# Design review: a nanobody against a bacterial short-chain dehydrogenase/reductase

This site on a bacterial short-chain dehydrogenase/reductase (SDR) mixes nonpolar side chains on β-strands with glutamines, a histidine and charged residues. A binder has to cover the greasy parts while finding partners for the polar groups it takes away from water.

Target sequence: MKTVLITGTTSGIGKAFAEKFAYEGYNLILAARNEQKLKQQQAALQETYHVAVKYIAQDLTQENAAGLIMADIDKWKATIDVLVNNAGFNECGFFTDTSLDRELEMINMHIRFVTELTKRILVHMKENGYGRILNVGSTGSFIPSPTDAVYSATKAYIMSFSNALRGELSKTGIKITTLCPGATKTEFAAKANIQNTLLFKIAVMNPEKVVGIAYRKMMKGRRLVIPGIYNKLLVVFSKVMPISLTNRITVFMMR

Starting nanobody: EVQLVESGGGLVKPGGSLRLSCAASGFTSDPIMMAWFRQAPGKEREFVSAILDDGSIVYARSVKGRFTISRDNAKNSLYLQMNSLRAEDTAVYYCAASESFRALKNRGAYDYWGQGTLVTVSS

All structures here are predictions, and every effect on binding is computed from them, not measured. Numbering is sequential along each chain, not by an antibody scheme. Each mutant is made from, and compared with, the baseline, meaning the best design so far.

## CDR3 and CDR2 at the target's loops

The first mutant combines S100E and A109W in CDR3, where Ser100 rests against target Lys77 and Ala109 grazes target Met1. The calculation strongly disfavors it and gives no reliable binding pose. Both side chains grow, so crowding is plausible, but neither substitution can be singled out.

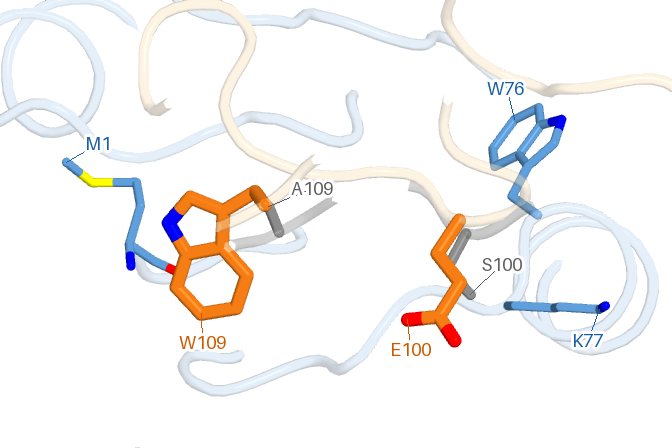
S100E and A109W beside target Met1, Trp76 and Lys77, with old side chains gray, new ones orange and target residues blue. Each close-up shows one of several predicted models, with close polar atoms joined by dashes; a bond that most other predictions lack is treated as absent in the text.

V58L changes a CDR2 valine that lies against target Gln46 and His50. This mutant is disfavored. Leucine keeps both contacts, but binder Leu52 loses its packing with target Ala52, and binder Tyr59 its backbone hydrogen bond to target His50. Branching at the β-carbon, which leucine lacks, may help hold this stretch in place.

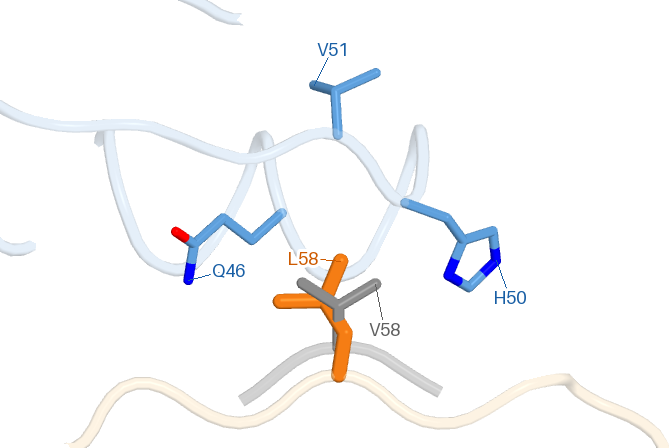
V58L with target Gln46, His50 and Val51.

N106Q lengthens a CDR3 asparagine that only brushes target Met1. The calculation is essentially indifferent, and the starting design remains the baseline. Glutamine forms a hydrogen bond to the Met1 backbone, which perhaps does little more than replace one to water.

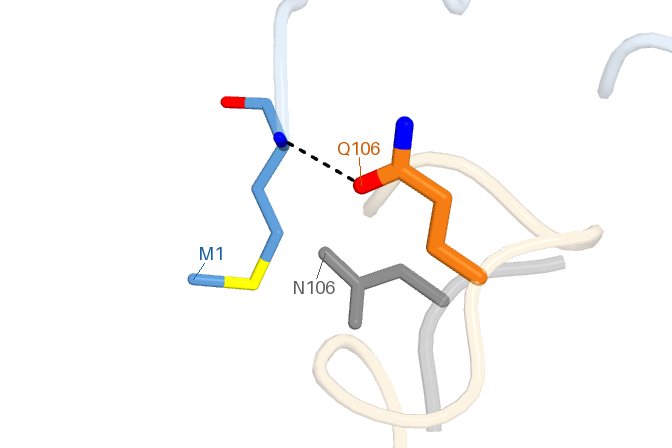
N106Q next to target Met1.

## The strand surface and the His50 loop

I57Y comes paired with F101V. Binder Ile57 has marginal contact with target Gln46. Binder Phe101 nestles among target Thr3, Asn27, Leu28, Ile29, Ala52, Val53, Lys54, Trp76 and Ala78, and shares a main-chain hydrogen bond with Trp76. The pair is heavily disfavored, with no dependable pose. Valine probably cannot fill the space left by the ring, though the tyrosine may also contribute.

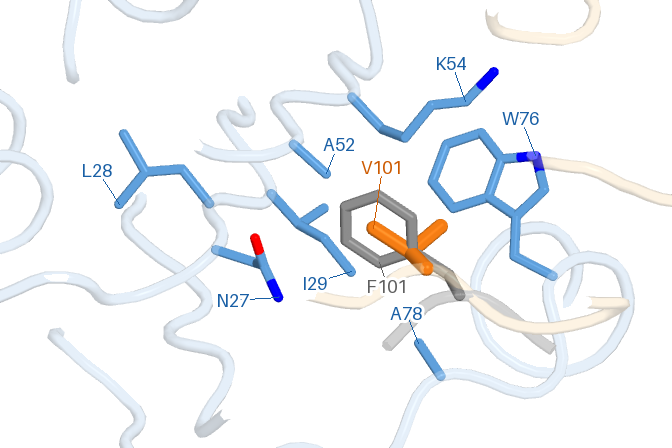
F101V among target Asn27, Leu28, Ile29, Ala52, Lys54, Trp76 and Ala78.

V58I and Y59H alter neighbors in CDR2: Val58 touches target Gln46 and His50, and Tyr59 makes a backbone hydrogen bond to His50. The calculation favors this mutant, which becomes the baseline. Both new residues keep those contacts, while binder Phe101 loses its packing with target Leu28. Isoleucine adds nonpolar surface and retains β-branching, which may explain the contrast with leucine, but the gain could equally come from His59.

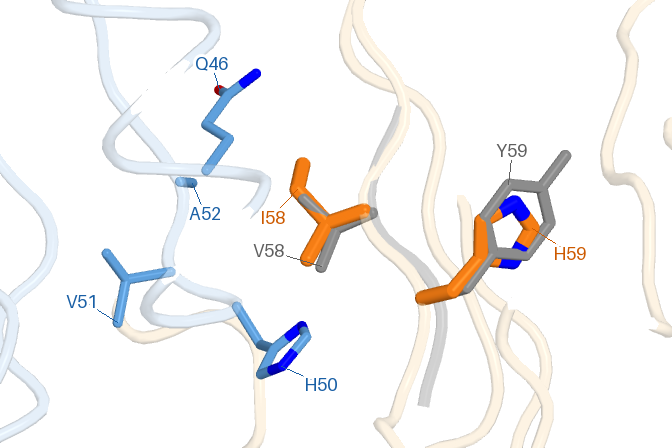
V58I and Y59H alongside target Gln46, His50, Val51 and Ala52.

R102Y replaces a CDR3 arginine that leans on target Met1 and hydrogen-bonds through its backbone to target Asn27. The substitution is disfavored. Tyrosine keeps the Asn27 bond but loses the Met1 packing. Hydrogen bonds gained from binder Ser56 to target Gln46, and from binder Lys105 to the target His50 backbone, do not compensate. A broad, rigid ring may fit poorly here.

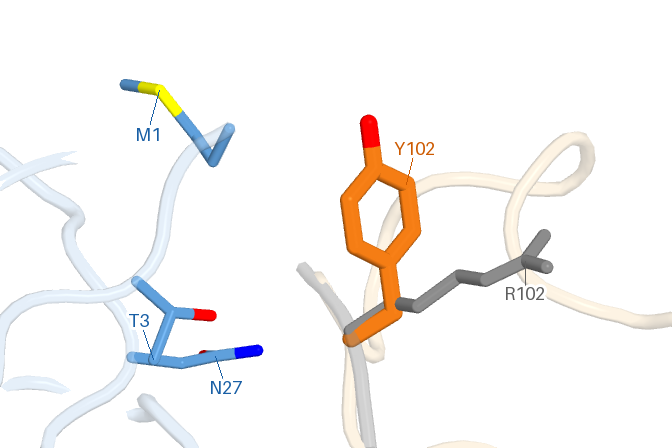
R102Y near target Met1, Thr3 and Asn27.

## Around target Gln42, Lys54 and Trp76

D53G and S56T act on CDR2, where Asp53 forms a salt bridge with target Lys54 and Ser56, in this baseline, only skims target Gln42 and Gln46. The mutant is strongly disfavored and cannot be placed with confidence. Glycine removes the charge and can loosen the loop, a likely cause, although the effect of the threonine is not separated.

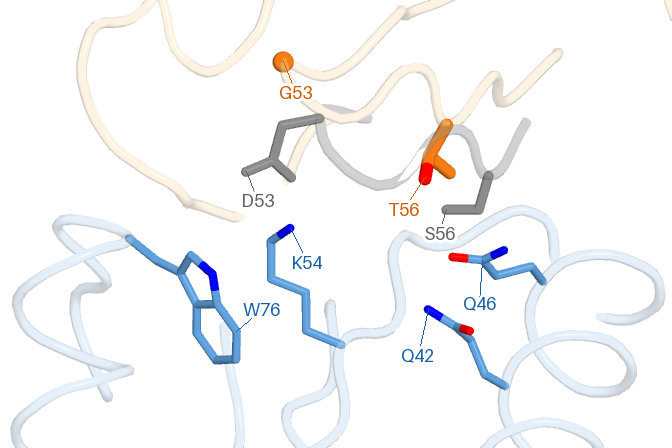
D53G and S56T with target Gln42, Gln46, Lys54 and Trp76.

Another mutant brings together D54Q, E99Y and F101Y. Binder Asp54 hydrogen-bonds to target Gln42, Glu99 lies just within reach of target Trp76 and Lys77, and Phe101 occupies its pocket on the strands. The calculation disfavors the combination by a wide margin. No trustworthy pose emerges, so contacts cannot show which of the larger side chains is responsible.

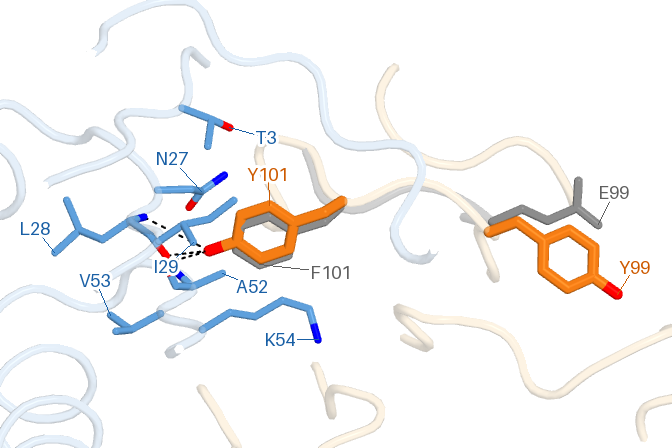
F101Y and E99Y with target residues including Asn27, Ile29, Ala52 and Lys54.

E99L alone changes the binder glutamate at the fringe of target Trp76 and Lys77. It is favored and carried forward. Leucine's own contacts are just as slight. Elsewhere, binder Ser56 gains a hydrogen bond to target Gln42, binder Lys64 packs against target Glu47, and binder Arg61 loses a hydrogen bond to target His50. The local contacts do not explain the gain, which may reflect a small shift in how the loops sit.

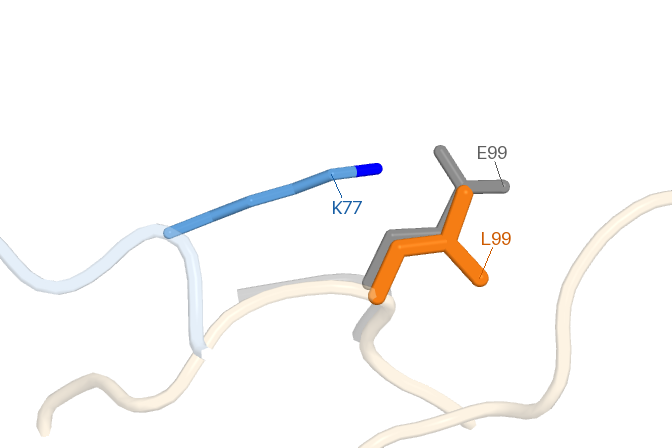
E99L beside target Lys77.

## The CDR3 pocket and its CDR2 flank

I58L, F101I and R102K are made together. Binder Ile58 contacts target Gln46 and His50, Phe101 fills the pocket, and Arg102 now offers just its backbone bond to target Asn27. This mutant is strongly disfavored, leaving no credible pose. Losing the aromatic ring is a plausible cause, and leucine at 58 is already disfavored relative to valine.

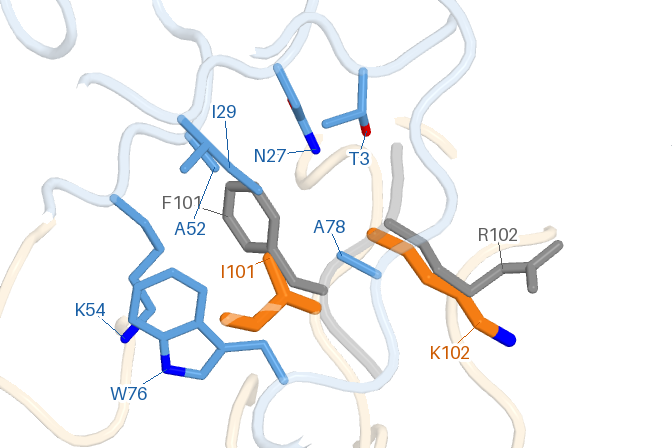
F101I and R102K laid onto the baseline pose, with target residues including Asn27, Ile29, Ala52 and Trp76.

D53Q, D54K and K105T change the binder's salt bridge to target Lys54, its hydrogen bond to target Gln42 and a contact with target His50, respectively. The calculation heavily disfavors the set and finds no convincing complex. Two negative charges vanish and a positive one appears near target Lys54, so poorer electrostatics is a reasonable inference, though the threonine may matter too.

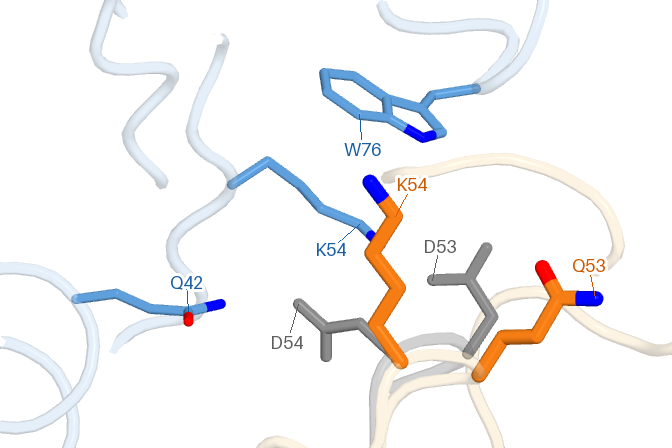
D53Q and D54K laid onto the baseline pose, near target Gln42, Lys54 and Trp76.

D54M and F101S replace the binder aspartate bonded to target Gln42 and the ring in the pocket. The result is sharply disfavored, and its pose is uncertain. A small polar serine probably leaves the pocket unfilled, and methionine is a poor hydrogen-bond partner. Either could be costly.

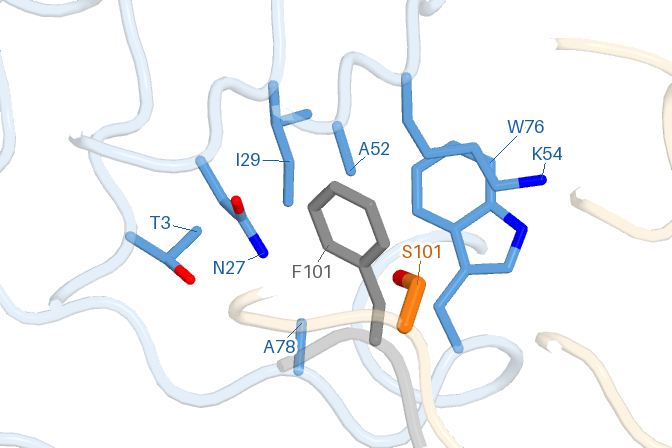
F101S laid onto the baseline pose, amid target residues including Ile29, Ala52, Trp76 and Ala78.

H59N, L99H and F101Y involve the binder's backbone bond to target His50, its light contact with target Trp76 and Lys77, and the pocket residue. The mutant is disfavored, although it keeps a pose. Asn59 and His99 retain the earlier contacts, and Tyr101 stays in the pocket, adding hydrogen bonds to the backbone of target Leu28, Ala52, Val53 and Lys54. Among other shifts, binder Ser56 loses its bond to target Gln42. Burying a hydroxyl may cost more than the new bonds return, but giving up Leu99 or His59 could also explain the result.

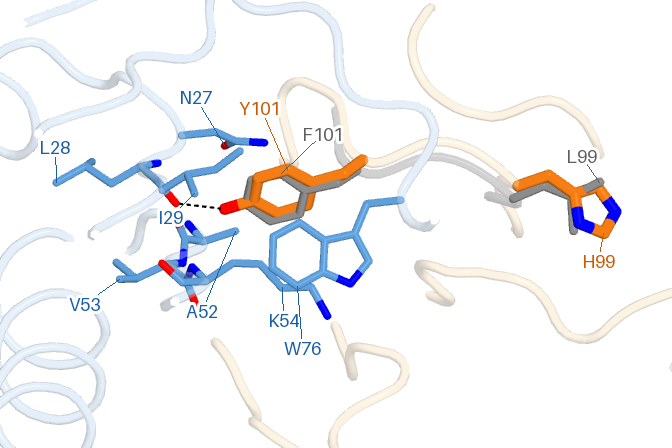
F101Y and L99H with target residues including Leu28, Ala52, Val53, Lys54 and Trp76.

I57T, R102T and L104V each introduce a smaller side chain. Binder Ile57 hardly reaches target Gln46, Arg102 bonds through its backbone to target Asn27, and Leu104 covers target Val51 and Ala52. The calculation favors the mutant, making it the baseline. Thr57 stays peripheral, Thr102 keeps the backbone bond, and Val104 packs only against Ala52, which binder Ile58 now also reaches. Compact residues may let the loops settle better, but no single substitution can take the credit.

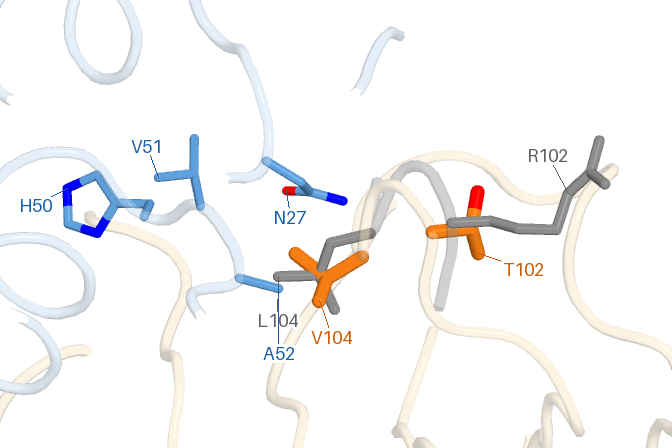
L104V and R102T beside target Asn27, His50, Val51 and Ala52.

## The whole interface

The best design carries I57T, V58I, Y59H, E99L, R102T and L104V. It is strongly favored over the start, and its interface is predicted with confidence.

Its sequence: EVQLVESGGGLVKPGGSLRLSCAASGFTSDPIMMAWFRQAPGKEREFVSAILDDGSTIHARSVKGRFTISRDNAKNSLYLQMNSLRAEDTAVYYCAASLSFTAVKNRGAYDYWGQGTLVTVSS

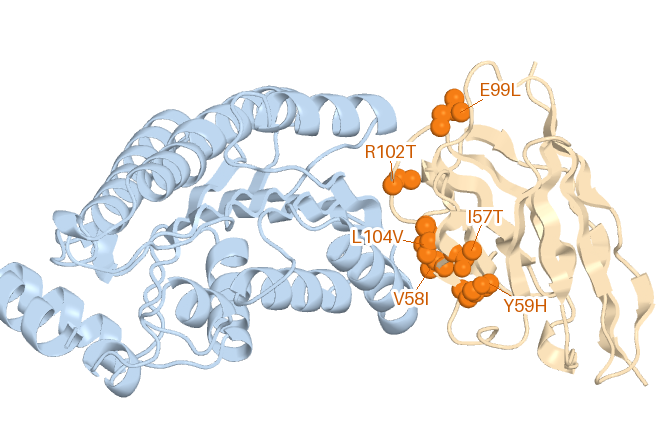
The final complex, with the target pale blue, the binder pale orange and side chains that differ from the start as orange spheres.

The predictions favor phenylalanine at binder position 101, seated on the target's strands, and aspartates at 53 and 54, facing target Lys54 and Gln42. Every mutant that changes these is disfavored, although none changes one alone.

Near target His50, they favor a β-branched nonpolar residue at binder position 58, best as isoleucine paired with His59, with the backbone bond from 59 intact. Leucine is preferred to glutamate at 99. Position 102 bonds to target Asn27 through its backbone, and threonine serves there in combination with Thr57 and Val104.

The predictions argue against leucine at 58, tyrosine at 102, a smaller residue at 101, loss of the CDR2 acidic pair, and enlarging 100 and 109 together. Extra hydrogen bonds alone are no assurance of better predicted binding.